Scientist: The target is a universal stress protein from Alicyclobacillaceae: MKRILYATDGSKSAQNAGQMAADIMNGFPEAQLIVLYVSTELAYPYNVGIEDYMEAERARAAEIETNVREELLSKFSPRTEFRYEVGRPALVICEVADEEDVDLVIVGSHGRNAIDRMFLGSVSNAVLQRSKQPVLVVKGV

The starting binder is an antibody Fv: VH: EVKLQESGGGLVQPGGSLKLSCATSGFTFSSYAMYWVRQTPEKRLEWVAYISLNRRSTYYPDTVKGRFTISRDNAKNTLYLQMSRLKSEDTAMYYCARFSISKPLDYWGQGTTVTVSS VL: DIVLTQSPSSLSASLGDTITITCHASQNFLFRASWYQQKPGNIPKLLIYKAFFLQTGVPSRFSGSGSGTGFTLTISSLQPEDIATYYCQQGPLYSMTFGGGTKLEIK

A model of the two together, with the target as the first chain:
């Protein structure tokens, strides 16, 4: 276990996946962690300028990075890289996993806008279908 | 300064083989995915191979799959393209290029010419 | 695979003009769209990435725009050094596609 990708959108489900990533990092002292936030291009409002949109998304990414580093992954800081990307989340997650040659992809079961009755959110389901790497989907509270 | 330099091109008969090299400097080579891209005599640009930063993922278009093999030696900062069963339509200028998802192909090499002719 | 249609294939304009080059894609990967400049006898050079953003060192007279499956390169105040062929590019890792190019000449 050398490289782990943890994808987060800041939701509670993603935070639970972050705790699992921390537990795995404890079990593999040589592992490197990539924390990925993907701004979905589907949320880009056409009545807002691209610069204003990107500034807001960079601020949200910085907030997520701060929370993850301070609250969850502080003791892994030398072994943790944070990445911010824009695109279709499941596609970008899988492309980053390929690019970085990761051994494991960790995602929460649902995202920010999840419907309670669904077994899996759309992003986690798509990552499971597309990924060439093992995927750990973290369920629950 | 980021530098990429291809070598190994030349004239070859149909069915022949060539191995291209791309020497890199001025950046941490092992931190970047890489592409080979070719420019045909008609000036069209076409990707021909992709390799991840630690070579575990490779991709090829159908036009070259099974004939071309991309590889890399991170200790030598060098990218390779092994070309086999070459066809006249493989005649092109071959470039190596540095890749990331946010800035695809931000630096290109000088190119090496491959000519496949009887 | 992504089909990427670039227009026009050639363009002749005067110094100081503003010109526009357009690409239409068969799929929406707008934030994976790029523009490249290839001056005569030279290698391709990245101008615009993520459809909108200038690469370091690119003059501000170059700009990118786009919506959905369409994206555009605009060059204002044309200069003699802008004589080049321009290529659009789009797609994920295994579907990278280039437009056919636009040869720009200055009268």

Where does it sit on the target?

Colleague: On an acidic helix end and the loop after it, where the target presents Glu95, Asp98, Glu99, Glu100, Asp101 and Asp103. All structures and outcomes here come from computation, with no experimental measurement. Binder residues carry HC or LC for heavy or light chain, and unmarked residues are the target's. Numbering is sequential along each chain.

CDR-H2 lies along the acidic stretch, with HC Ser52, HC Asn54 and HC Arg56 hydrogen bonding to Asp101. HC Ile101 in CDR-H3 rests on the helix, and LC Arg32 forms a salt bridge with Glu95. Light-chain phenylalanines cover the hydrophobic Ile50, Met54, Val86 and Leu91.

Scientist: Call the best design at any point the parent. How does the variant HC p.Tyr50Asp/HC p.Arg56Thr/LC p.Arg32His/LC p.Pro92Gln compare?

Colleague: It scores far below the parent, and its placement is too uncertain to read new contacts. Threonine and histidine are poor substitutes for the arginines that pair with Asp103 and Glu95, and the new aspartate would bring negative charge near Asp98 and Glu99. The proline that touches Leu91 is also gone. Any of these could contribute.

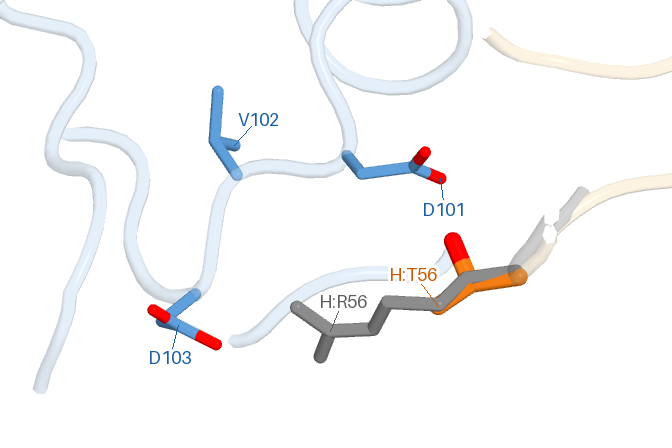
HC p.Arg56Thr, overlaid on the parent's pose near Asp101, Val102 and Asp103, with the old side chain gray, the new one orange and target residues blue. Each close-up shows one of several predicted models, with close polar atoms joined by dashes; the discussion ignores those that don't recur across predictions.

Scientist: What about HC p.Tyr50Val alone?

Colleague: That is predicted to be strongly deleterious, again with no reliable pose. HC Tyr50 only grazes Asp98 and Glu99, so its contacts don't explain the loss. Its ring may support the neighbouring binder loops in a way a small branched side chain cannot.

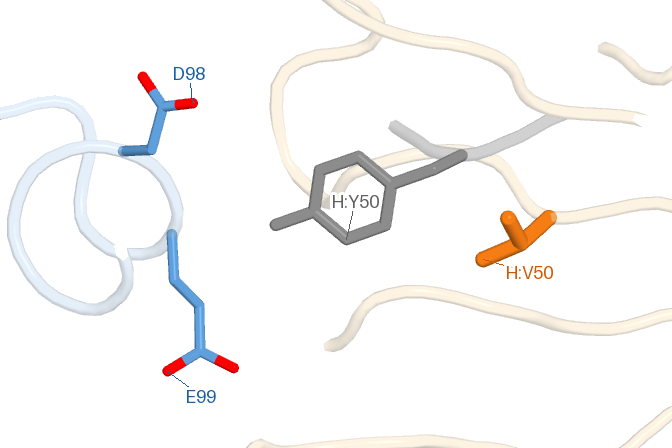
HC p.Tyr50Val beside the target's Asp98 and Glu99.

Scientist: And HC p.Ile101Val, in CDR-H3?

Colleague: It scores above the parent and replaces it. Isoleucine lies against Glu95, Val96 and Glu99. Valine stays against Glu95 and Val96 and makes a backbone hydrogen bond to Glu99. Elsewhere, HC Ser102 gains a hydrogen bond to Glu85, while LC Lys50 forms a salt bridge with Glu85 and touches Val86. The smaller side chain probably lets the loop settle closer while remaining hydrophobic.

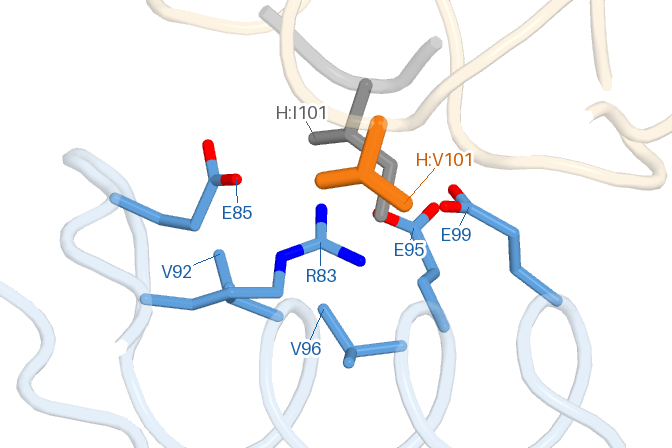
HC p.Ile101Val among the target's Glu85, Glu95, Val96 and Glu99.

Scientist: What does HC p.Ser102Val do, next door?

Colleague: The variant falls far below the parent and cannot be placed with confidence. The serine hydroxyl donates a hydrogen bond to Glu85. Valine would offer that carboxylate only methyl groups, and more bulk, which plausibly accounts for the loss.

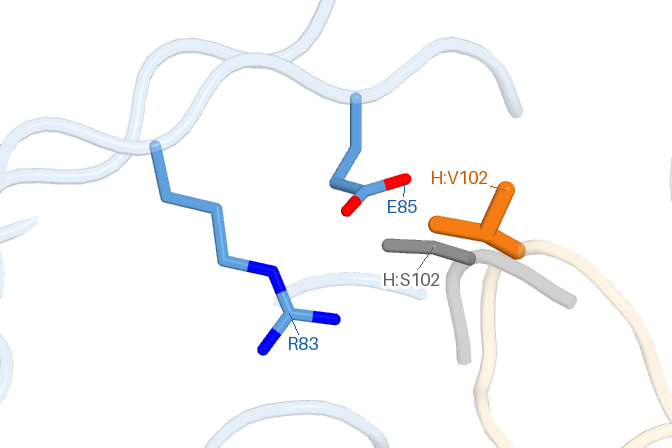
HC p.Ser102Val with the target's Arg83 and Glu85.

Scientist: Further along that loop, HC p.Pro104Gly?

Colleague: It is predicted to be strongly deleterious. Neither residue keeps a consistent contact with the target, yet the pose moves. HC Phe99, LC Phe29 and LC Phe31 find new packing on the helix, but HC Ser52 and HC Leu53 come away from Glu99, breaking the bond between the HC Leu53 and Glu99 backbones. Proline restricts a backbone and glycine frees it, so the proline may hold CDR-H3 in shape.

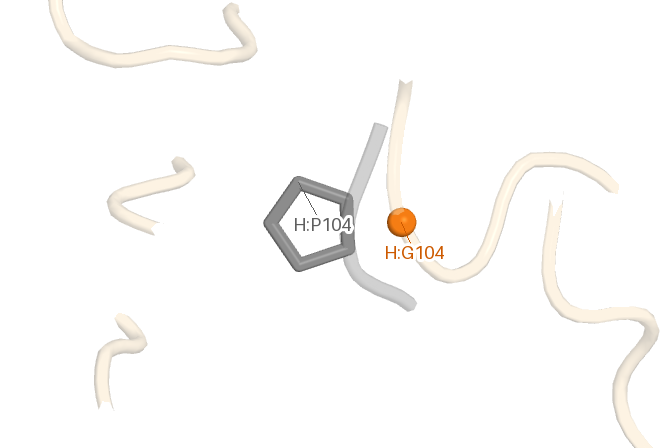
HC p.Pro104Gly, with no target residue near enough to draw.

Scientist: In CDR-H2, how does HC p.Leu53His fare?

Colleague: Far below the parent, with no dependable pose. Leucine lies along Glu99 and Glu100 while its backbone bonds to that of Glu99. A rigid imidazole ring may fit there less well than an aliphatic chain, though there are no new contacts to confirm that.

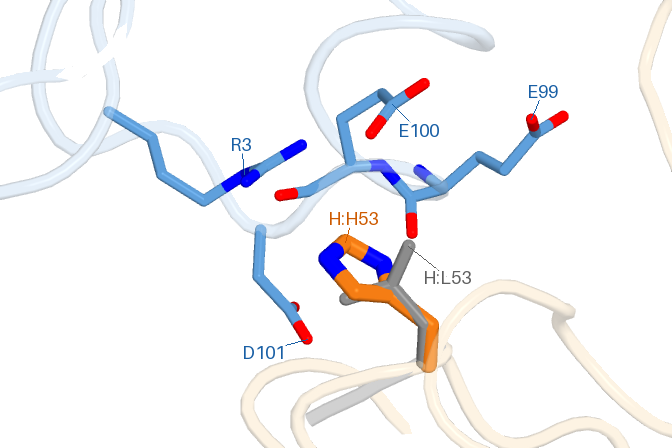
HC p.Leu53His, overlaid on the parent's pose near the target's Arg3, Glu99, Glu100 and Asp101.

Scientist: And its neighbour, HC p.Asn54Tyr?

Colleague: This change is predicted to be beneficial and is carried forward. Tyrosine keeps the asparagine's backbone hydrogen bond and packing with Asp101, and also reaches Arg3. An aromatic ring offers a broad surface for an arginine to lie against, which seems to outweigh LC Phe29 losing touch with Arg88.

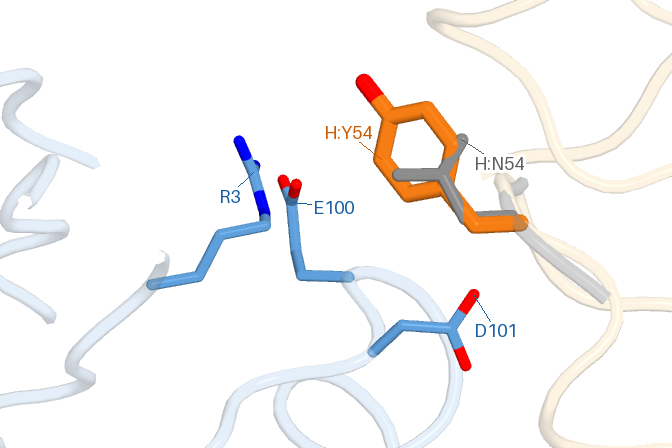
HC p.Asn54Tyr with the target's Arg3, Glu100 and Asp101.

Scientist: What happens with LC p.Tyr94Pro, in CDR-L3?

Colleague: It scores below the parent. The tyrosine hydrogen bonds to Asp98, whereas proline makes no lasting contact. LC Pro92 also leaves Leu91. New packing by HC Tyr59 on Asp98, and by LC Leu30 on Gly87 and Arg88, apparently doesn't compensate. The lost bond or a more constrained loop could be responsible.

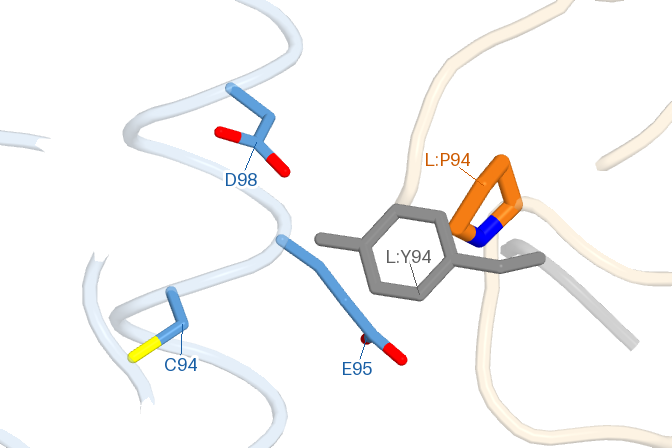
LC p.Tyr94Pro near the target's Cys94, Glu95 and Asp98.

Scientist: How about HC p.Leu53Lys/HC p.Arg56Lys/HC p.Ser57Val/LC p.Leu93Ile?

Colleague: The combination is predicted to be beneficial and becomes the parent. HC Lys53 retains the leucine's contacts and adds a salt bridge with Glu100 and a backbone hydrogen bond to Asp101, although it approaches the like-charged Arg83. Lysine plausibly suits this spot because it has an aliphatic stem and a positive tip. HC Val57 packs against Asp98 and bonds through its backbone to Asp101, where serine hardly reaches either.

HC Lys56 preserves the salt bridge with Asp103, and LC Ile93 meets Glu95 as leucine does. HC Tyr59 trades its hydrogen bond to Lys132 for packing on Asp98, LC Phe29 returns to Arg88, and LC Ser67 meets Tyr46. No single change can take the credit.

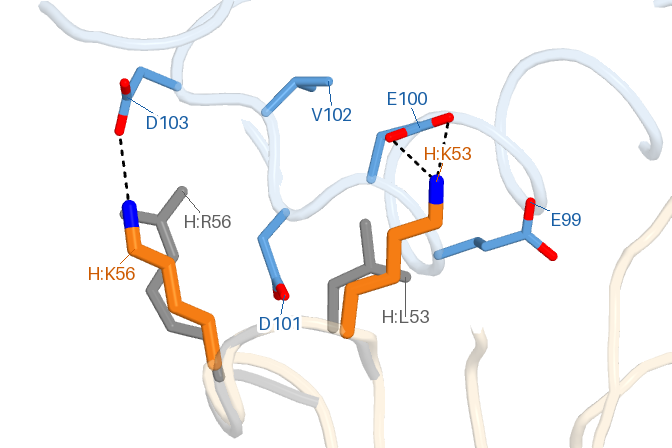
HC p.Leu53Lys/HC p.Arg56Lys along the target's Glu99 to Asp103.

Scientist: On that parent, what does HC p.Ser52Asn do?

Colleague: It is predicted to be deleterious. Serine hydrogen bonds to Asp101, while asparagine bonds to the Asp98 backbone instead. HC Tyr54 gains contact with Glu100, but it loses its backbone bond to Asp101, as do HC Lys53 and HC Lys56. The small serine seems to let the loop close around that carboxylate.

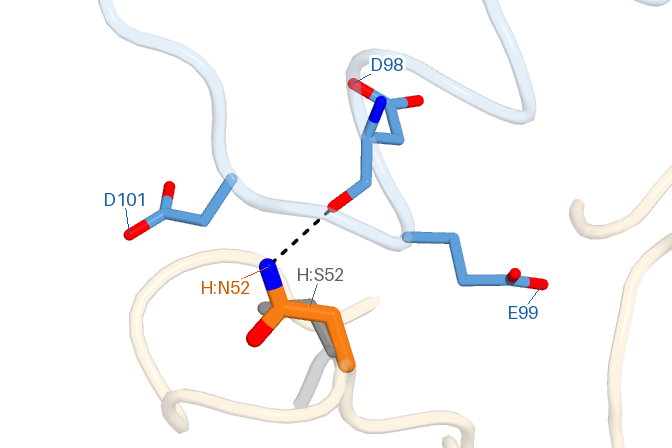
HC p.Ser52Asn beside the target's Asp98, Glu99 and Asp101.

Scientist: Over in CDR-L2, LC p.Phe53Tyr?

Colleague: The prediction is neutral, so the parent stays. Phenylalanine rests on Ile50 and Met54, while tyrosine only brushes them and Arg58. LC Phe31 picks up Met54, and LC Lys50 loses its salt bridge with Glu85. The gain and losses may roughly cancel.

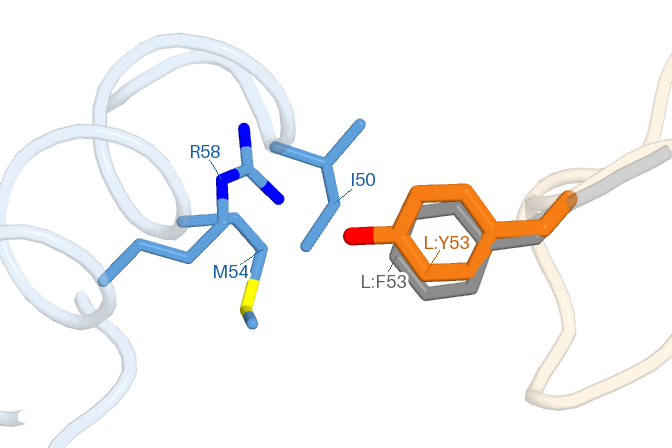
LC p.Phe53Tyr with the target's Ile50, Met54 and Arg58.

Scientist: And LC p.Phe53Trp at the same position?

Colleague: It scores about level with the parent and isn't kept. Tryptophan covers Ile50 and Met54 just as phenylalanine does, so the larger ring appears to be tolerated without adding anything.

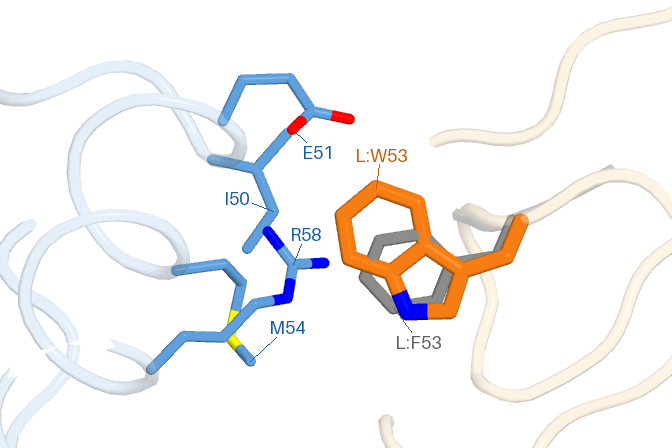
LC p.Phe53Trp near the target's Ile50, Glu51, Met54 and Arg58.

Scientist: What of HC p.Tyr59Arg/HC p.Ser100Lys/HC p.Val101Arg/LC p.Phe52Thr?

Colleague: That variant scores below the parent. HC Arg101 forms salt bridges with Glu85 and Glu95 but gives up the valine's contacts with Val96 and Glu99, and HC Ser102 loses its bond to Glu85. HC Arg59 turns a hydrogen bond with Asp98 into a salt bridge, but sits close to the positive Lys132. HC Lys100, like serine, only skims Glu99, and LC Thr52 loses most of the phenylalanine's contact with Ile50. The causes can't be separated, but extra salt bridges don't guarantee a better prediction, even on an acidic surface.

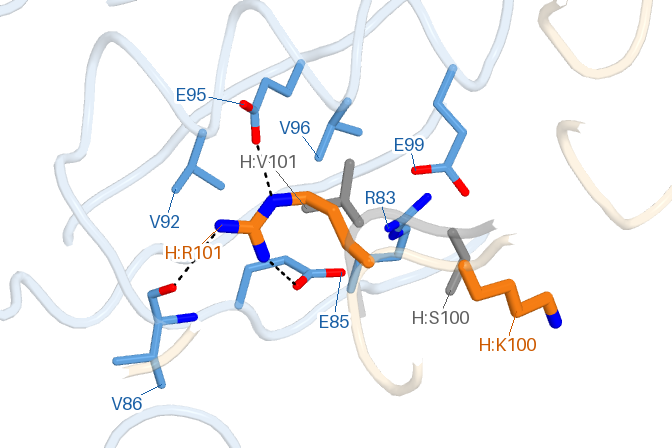
HC p.Val101Arg/HC p.Ser100Lys among the target's Glu85, Val92, Glu95, Val96 and Glu99.

Scientist: And HC p.Ser52Arg/LC p.Arg32His/LC p.Phe53Ile/LC p.Tyr94Arg?

Colleague: Together they are predicted to be strongly deleterious. HC Arg52 replaces the serine's hydrogen bond with salt bridges to Asp98 and Asp101, but HC Lys53 loses its backbone bonds to Glu99 and Asp101, perhaps through crowding. LC His32 touches Leu91 instead of pairing with Glu95, and LC Ile53 lets go of Ile50 and Met54. LC Arg94 puts positive charge near Lys132, whereas the tyrosine in this parent just grazes Leu91. Each is a possible cost.

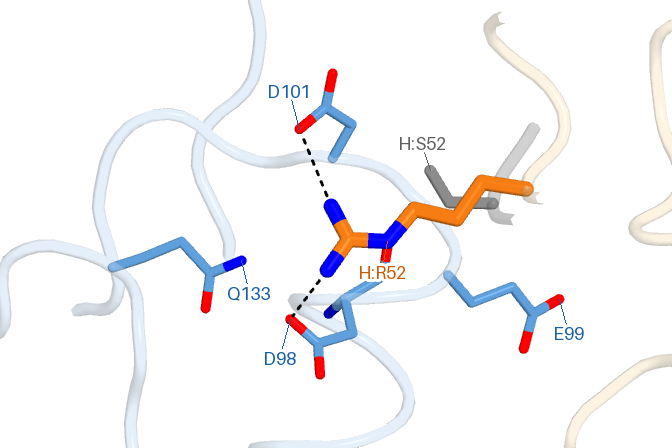
HC p.Ser52Arg with the target's Asp98, Glu99, Asp101 and Gln133.

Scientist: What about HC p.Lys53Leu/HC p.Tyr54Asn/HC p.Lys56Arg/HC p.Val57Ser, which restores the starting CDR-H2?

Colleague: It scores far below the parent. The salt bridge with Glu100, the packing on Arg3 and the valine's contacts with Asp98 and Asp101 disappear, while HC Arg56 still pairs with Asp103. Since LC Ile93 remains, the result supports the CDR-H2 changes as a group, without ranking them.

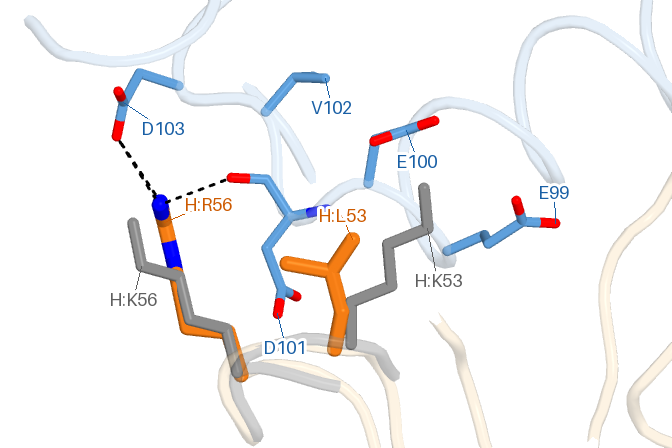
HC p.Lys53Leu/HC p.Lys56Arg along the target's Glu99 to Asp103.

Scientist: How does HC p.Tyr59Phe compare?

Colleague: It is predicted to be neutral, and tyrosine stays. Removing the hydroxyl removes the hydrogen bond to Asp98, but the ring still lies against Asp98 and Lys132. That suggests the hydroxyl contributes little here.

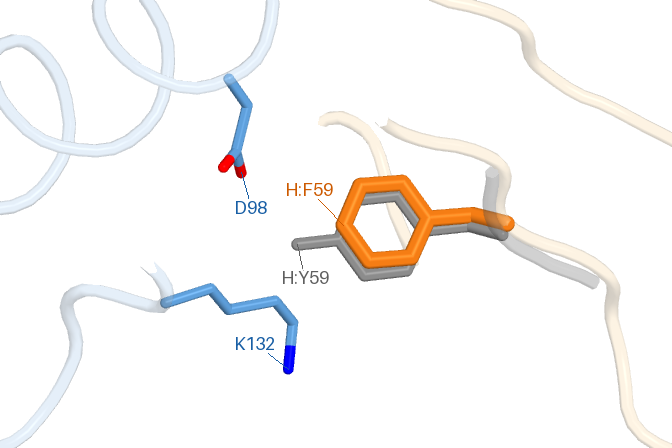
HC p.Tyr59Phe beside the target's Asp98 and Lys132.

Scientist: Which design is best overall?

Colleague: The one carrying HC p.Leu53Lys/HC p.Asn54Tyr/HC p.Arg56Lys/HC p.Ser57Val/HC p.Ile101Val/LC p.Leu93Ile. It scores far above the start, and its interface is predicted with confidence. Its sequence is: VH: EVKLQESGGGLVQPGGSLKLSCATSGFTFSSYAMYWVRQTPEKRLEWVAYISKYRKVTYYPDTVKGRFTISRDNAKNTLYLQMSRLKSEDTAMYYCARFSVSKPLDYWGQGTTVTVSS VL: DIVLTQSPSSLSASLGDTITITCHASQNFLFRASWYQQKPGNIPKLLIYKAFFLQTGVPSRFSGSGSGTGFTLTISSLQPEDIATYYCQQGPIYSMTFGGGTKLEIK

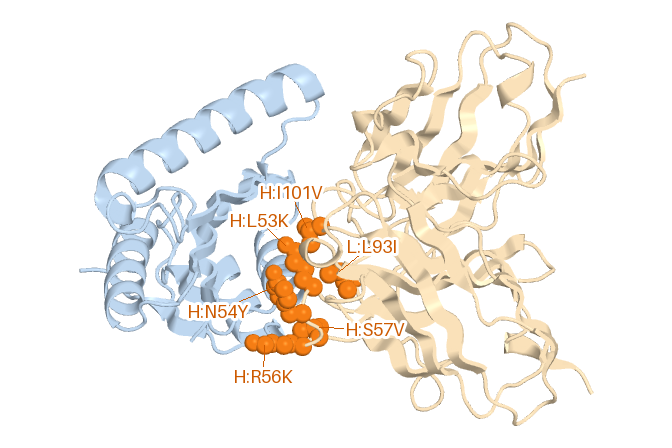
The whole final complex, with the target pale blue, the binder pale orange and side chains that differ from the start as orange spheres.

Scientist: So what does this target want from a binder?

Colleague: The predictions favor a CDR-H2 whose backbone bonds to Glu99 and wraps around Asp101, with a small HC Ser52. Around it, they favor the combination of HC Lys53 facing Glu100, aromatic HC Tyr54 against Arg3, positive HC Lys56 facing Asp103 and HC Val57 on Asp98. Either tyrosine or phenylalanine serves at HC position 59. In CDR-H3, they favor compact, hydrophobic HC Val101 on the helix and the HC Ser102 hydroxyl toward Glu85.

On the light chain, the favored design keeps LC Arg32 paired with Glu95 and aromatic rings over Ile50, Met54 and Leu91, with phenylalanine, tyrosine and tryptophan about equal at LC position 53.

The predictions argue against enlarging HC Ser52, and against histidine at HC position 53, valine at HC position 102 or proline at LC position 94. They also favor keeping HC Tyr50 and HC Pro104, though these make little or no target contact. Added positive charge looks most useful where it reaches a carboxylate while leaving the existing packing and backbone hydrogen bonds intact.